User: What surface does this 87-residue minibinder cover on its target, a DUF3572 family protein from Lichenibacterium?

Target: MTNSHHGHTRRTSPGVDPDLLAIQALTFIASNPEHAERFLALSGLGPGDLRGAAADPAFLLGVMDYLVADEPLLLLFAADAGLAPEAVVAAHDRLSRR

Starting binder: SNYAAANLANGGLSPGFLYEYAREALQIQLELELKLVKKAIKEYKKEVKEMEEEGKEEDEEMIEILKEWIKEDKERREELKRQLAAL

Advisor: It covers a largely hydrophobic stretch including target Leu20, Ile23, Ala30, Leu40 and Leu50, with polar Thr27 in its midst. The binder's second helix lies along it, while the third meets the target's arginine-bearing N-terminal loop. All structures and outcomes here are computed predictions, not measurements.

User: Binder Ala25 touches target Leu26 and Thr27, its backbone hydrogen-bonding to the latter, and binder Glu72 pairs with target Arg11. Could Ala25Phe+Glu72Ser give a tighter hold?

Advisor: No, a far looser hold is predicted. Phe25 reaches target Ala30, Ala36 and Leu50 but loses Thr27, Ser72 makes no lasting contact, and the binder shifts. The ring may be too bulky, though this trial cannot separate the mutations.

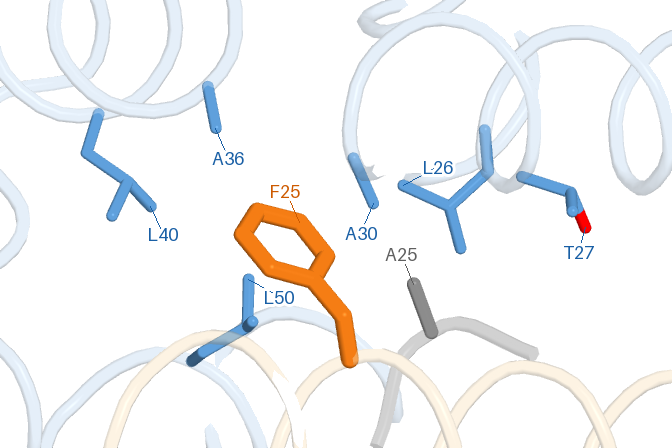
Ala25Phe, old side chain gray and new orange, among target residues in blue, including Leu26, Thr27 and Leu50. The close-ups each come from a single predicted structure, whose polar contacts are dashed; only those that persist from model to model count as bonds in the text.

User: Binder Glu31 forms a salt bridge with target Arg51. Does Glu31Gln strengthen binding?

Advisor: No, predicted binding stays about the same. Binder Gln31 and Gln27 both hydrogen-bond to that arginine, perhaps making up for the lost charge. The starting design remains the parent sequence.

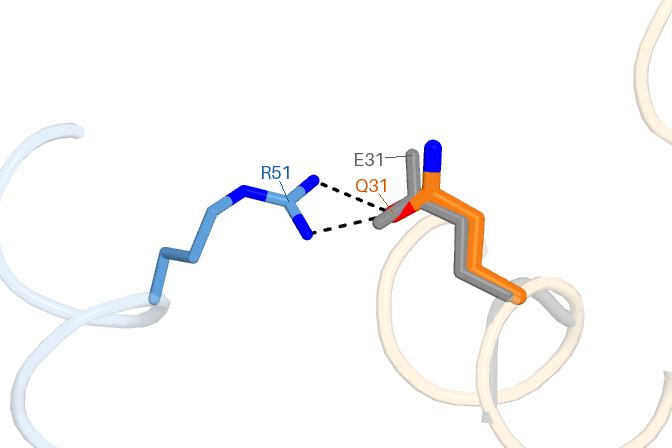
Glu31Gln beside target Arg51.

User: Binder Asp59 has no stable target contact, while Glu72 pairs with target Arg11. Evaluate the effect of Asp59Ile+Glu72Ser on affinity.

Advisor: Predicted affinity decreases. Ile59 finds no partner either, and Ser72 hydrogen-bonds to the arginine. Losing the salt bridge could be the cost, but so could placing a greasy side chain outside the interface.

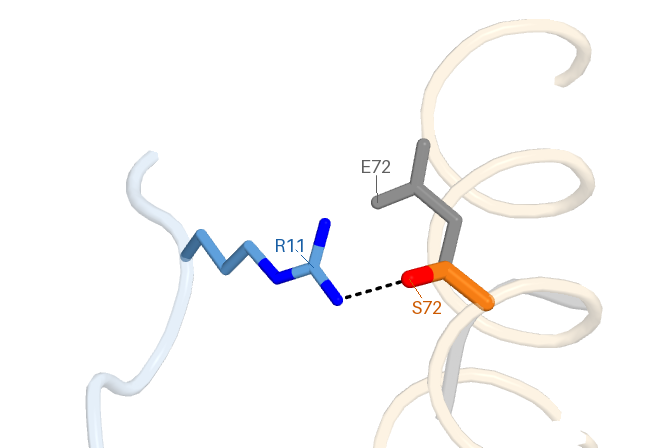
Glu72Ser beside target Arg11.

User: Binder Leu13 rests on target Glu37, and binder Gln27 grazes target Arg51. Does Leu13Ile+Gln27Lys compromise recognition?

Advisor: No, modelled recognition improves, and both mutations enter the parent sequence. Ile13 keeps target Glu37 and adds Leu40, while Lys27 sits near the like-charged arginine. Extra hydrophobic packing seems the likelier benefit, although neither mutation is tested alone.

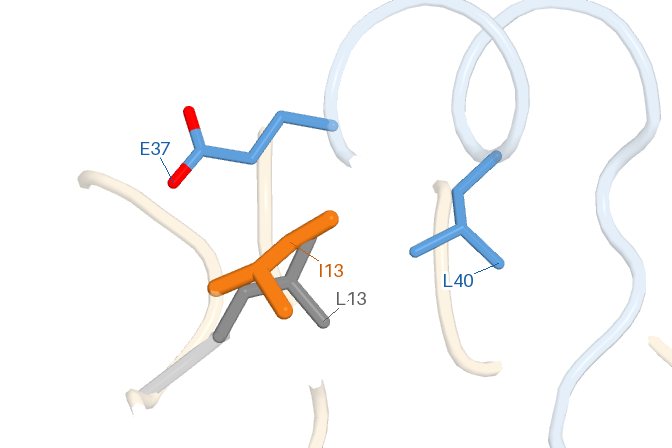
Leu13Ile with target Glu37 and Leu40.

User: Binder Ser1 skims target Gly44, Gly46 and Asp49, and binder Ala40 touches target Arg11. Would swapping in Ser1Tyr+Ala40Asp be an upgrade?

Advisor: No, a predicted downgrade. Asp40 forms a salt bridge with the arginine, but Tyr1 has no steady partner and the binder docks differently. The new ion pair may come at the expense of the overall fit.

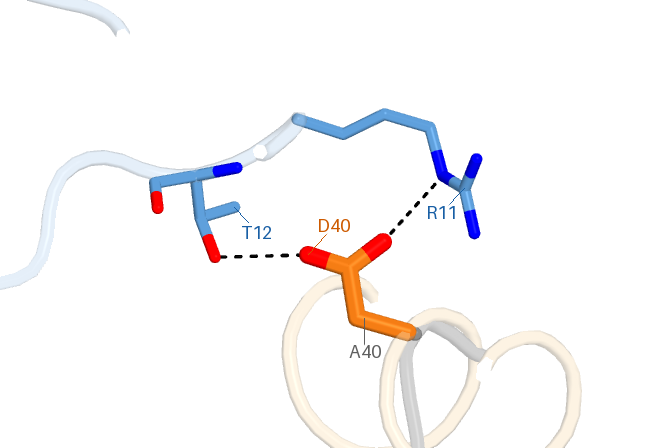
Ala40Asp near target Arg11 and Thr12, with the old binder overlaid on the new pose.

User: Binder Leu36 lies against target Asp17 and Leu20. Does the Leu36Ala variant bind less or more avidly than the parent sequence?

Advisor: Far less avidly, by prediction. Ala36 only brushes target Thr12, and the binder slips, pulling its Phe17 off target Leu40 and Pro47. Leucine's reach probably anchors this part of the helix.

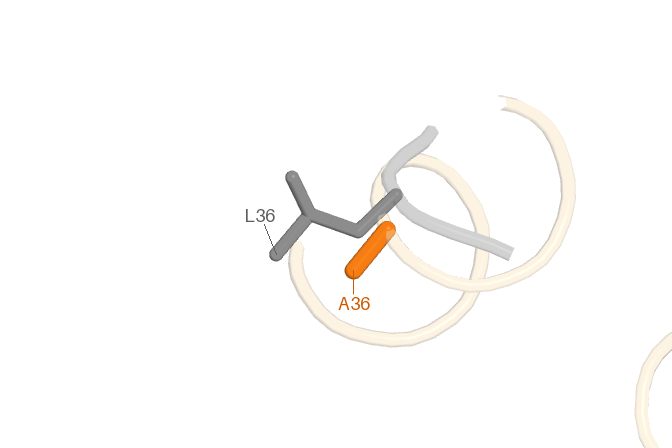
Leu36Ala, with the old binder overlaid on the new pose.

User: Binder Ala25 sits against target Leu26 and Thr27. Could Ala25Leu tighten the hold?

Advisor: No, the computed hold is much looser. Leu25 touches target Leu26 and Leu50 but loses the backbone hydrogen bond to Thr27, and binder Ala22 and Leu26 lose contacts too. As with phenylalanine, bulk seems to wedge the helices apart.

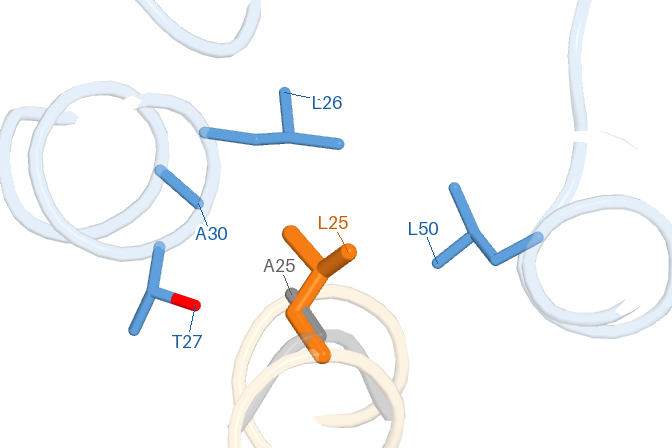
Ala25Leu among target Leu26, Thr27, Ala30 and Leu50.

User: Binder Ala40 touches target Arg11. Does Ala40Leu strengthen binding?

Advisor: No, binding is predicted to weaken. Leu40 keeps target Arg11 and adds Thr12, so the contacts do not explain the loss.

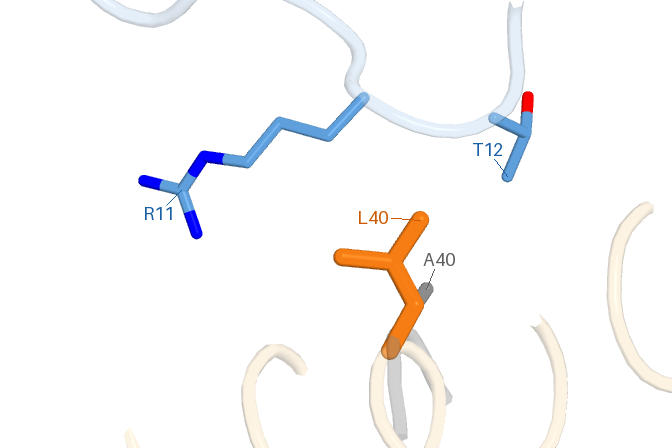
Ala40Leu beside target Arg11 and Thr12.

User: Binder Gln29 meets target Ile23, Gln24 and Thr27, hydrogen-bonding to the threonine. How does Gln29Leu affect affinity?

Advisor: Computed affinity falls sharply. Leu29 touches the same residues but cannot form that bond, and binder Glu33 leaves target Leu20. Packing alone apparently cannot replace an amide paired with threonine.

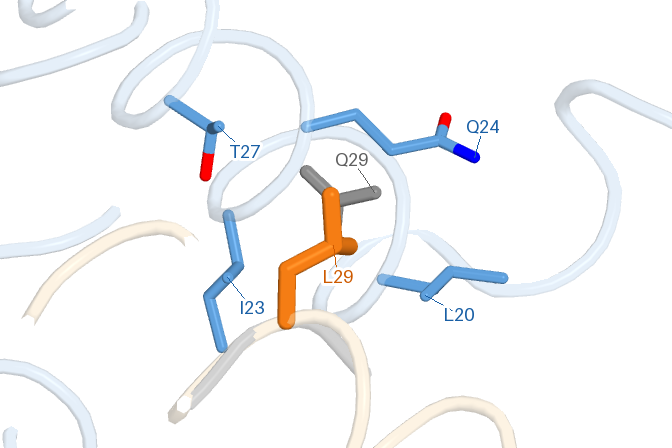
Gln29Leu with target Leu20, Ile23, Gln24 and Thr27.

User: Binder Glu31 pairs with target Arg51. Does Glu31Trp compromise recognition?

Advisor: No, predicted recognition is essentially unaffected. Trp31 makes no persistent contact, suggesting, as glutamine does, that this salt bridge is dispensable. The parent sequence keeps glutamate.

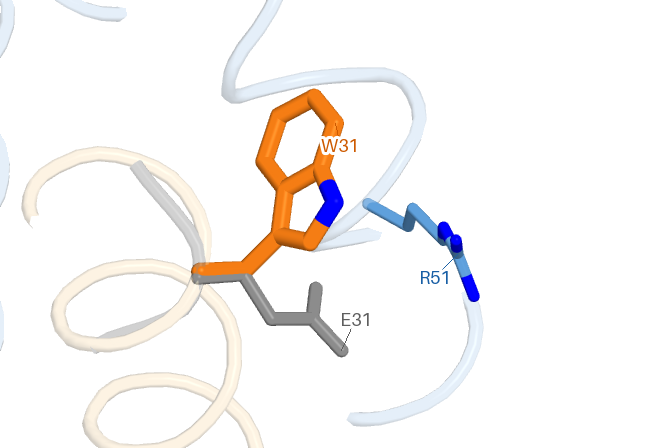
Glu31Trp with target Arg51.

User: Binder Tyr21 contacts target Ala30, Leu40, Gly46, Pro47 and Leu50. Suppose someone swaps in Tyr21Phe. Is that an upgrade?

Advisor: Yes, a predicted upgrade, and it joins the parent sequence. The ring trades target Gly46 and Pro47 for Leu26, Ala36 and Phe39. With no hydroxyl needing water or a polar partner, it can probably settle deeper into this hydrophobic pocket.

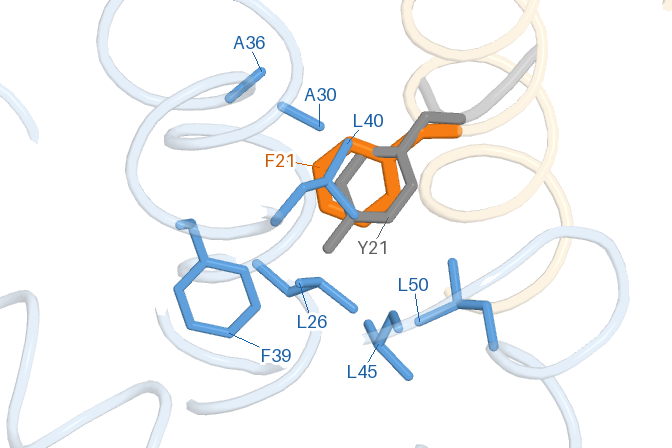
Tyr21Phe among target Leu26, Ala30, Ala36, Phe39, Leu40 and Leu50.

User: Binder Ala25 meets target Leu26 and Thr27, and binder Leu32 meets target Asp19 and Leu20. Does Ala25Pro+Leu32Val bind less or more avidly?

Advisor: Less avidly, as modelled. Pro25 keeps alanine's contacts, hydrogen bond included, and adds target Ala30 and Leu50. Val32 exchanges target Asp19 for Ile23, and the binder shifts. Proline can distort a helix and valine suits one less well than leucine, so either could be responsible.

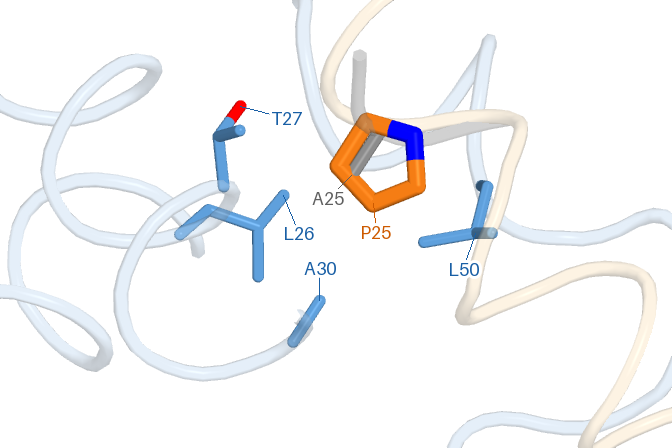
Ala25Pro with target Leu26, Thr27, Ala30 and Leu50.

User: Binder Leu26 leans on target Thr27. Could Leu26Lys give a tighter hold?

Advisor: No, the expected hold stays similar, and leucine is retained. Lys26 still touches the threonine, plausibly through its hydrocarbon stem while its charge stays in water.

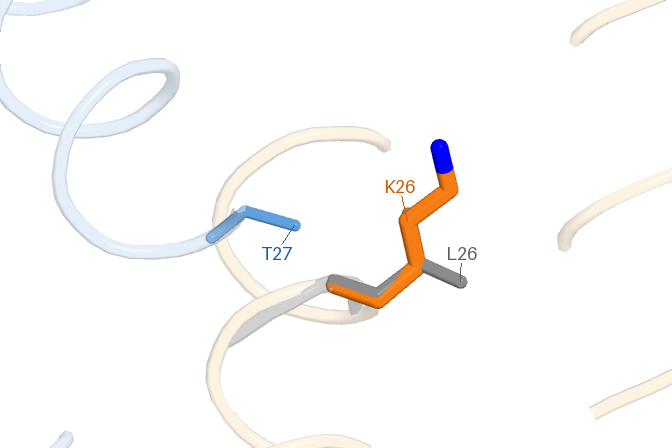
Leu26Lys beside target Thr27.

User: Binder Gln29 touches target Ile23 and Gln24 and hydrogen-bonds to Thr27. Does Gln29Ala strengthen binding?

Advisor: No, predicted binding gets much weaker. Ala29 scarcely reaches the target, and binder Ala25 also loses its hydrogen bond to target Thr27. Together with the leucine trial, this suggests glutamine supplies both the reach and the polarity needed here.

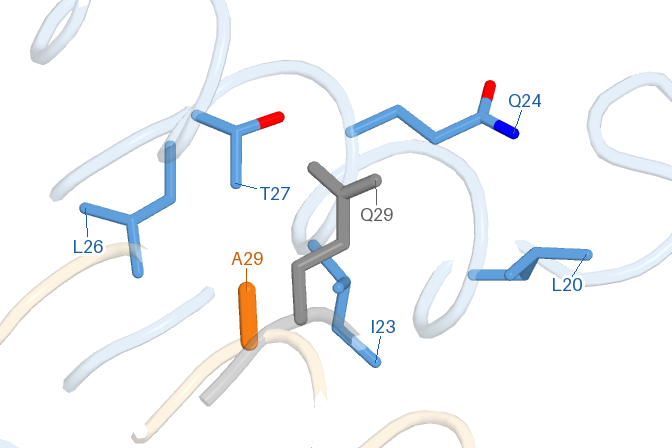
Gln29Ala with target Ile23, Gln24, Leu26 and Thr27.

User: Binder Phe17 covers target Leu40, Gly46 and Pro47, and binder Met62 touches target His5 and His8. Evaluate the effect of Phe17Tyr+Met62Tyr on affinity.

Advisor: There is no discernible effect on predicted affinity, so neither is kept. Both tyrosines retain those contacts, and Tyr17 adds hydrogen bonds to the backbone of target Leu45 and Gly46. Losses elsewhere, including binder Glu47's salt bridge to target Arg11, may offset them.

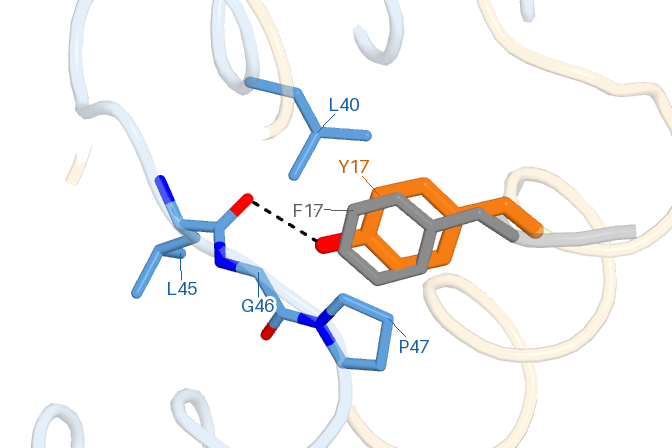
Phe17Tyr with target Leu40, Leu45, Gly46 and Pro47.

User: Binder Tyr44 lies against target Arg11 and hydrogen-bonds to its backbone, while binder Glu47 pairs with its charge. Does Tyr44Asp+Glu47Ile compromise recognition?

Advisor: No, computed recognition is about the same, and the parent sequence stands. Ile47 hardly reaches the arginine, but Asp44 takes over the salt bridge, which may compensate.

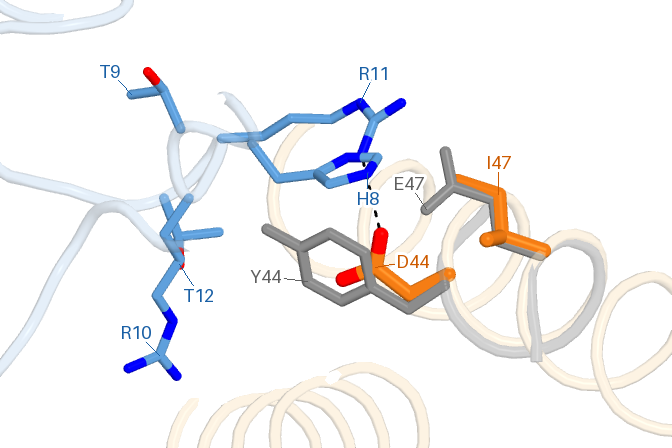
Tyr44Asp+Glu47Ile alongside target His8 through Thr12.

User: Binder Phe21 fills the pocket around target Phe39, and binder Gln29 hydrogen-bonds to target Thr27. Would Phe21Gln+Gln29Arg be an upgrade?

Advisor: No, a large predicted downgrade. Gln21 retains only target Leu50, Arg29 leaves the threonine for a salt bridge with target Asp17, and the binder shifts. Losing the pocket packing and the hydrogen bond probably both hurt, in unknown proportions.

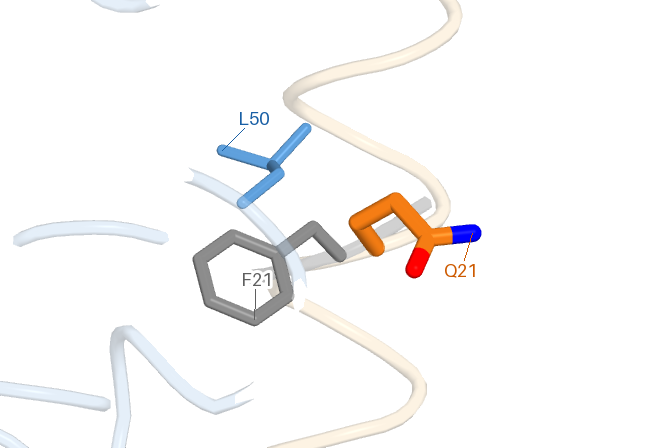
Phe21Gln near target Leu50, with the old binder overlaid on the new pose.

User: Which design is best overall, and what does this target want from a binder?

Advisor: The best carries Leu13Ile+Tyr21Phe+Gln27Lys and is predicted to bind far better than the start, with a confidently modelled interface.

Final binder: SNYAAANLANGGISPGFLYEFAREALKIQLELELKLVKKAIKEYKKEVKEMEEEGKEEDEEMIEILKEWIKEDKERREELKRQLAAL

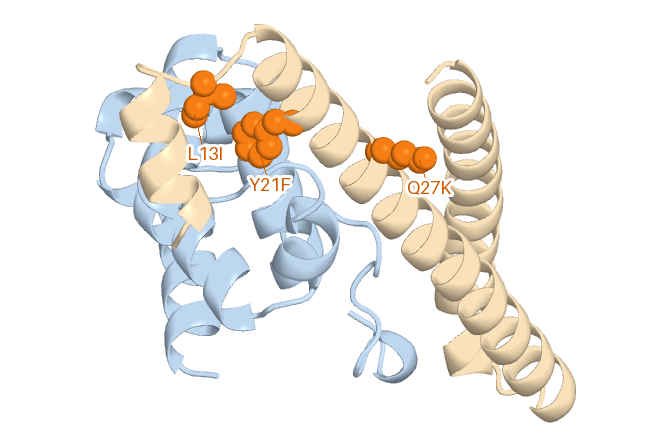
The final complex, with the target pale blue, the binder pale orange and the mutated side chains as orange spheres.

The predictions favor an interface carried by the binder's second helix: phenylalanine at 21 for the hydrophobic pocket, a small alanine at 25 and a hydrogen-bonding glutamine at 29 against target Thr27, and leucine at 36 reaching target Leu20. They also favor binder Ile13 near target Leu40, though it is only tested together with Lys27.

Binder positions 26 and 31 tolerate the replacements tried, and rearranging charges around target Arg11 brings no predicted gain. The predictions argue against bulk at binder positions 25 or 40, shortening 36, and giving up the amide at 29. Paired mutations also cast doubt on proline at 25 and glutamine at 21.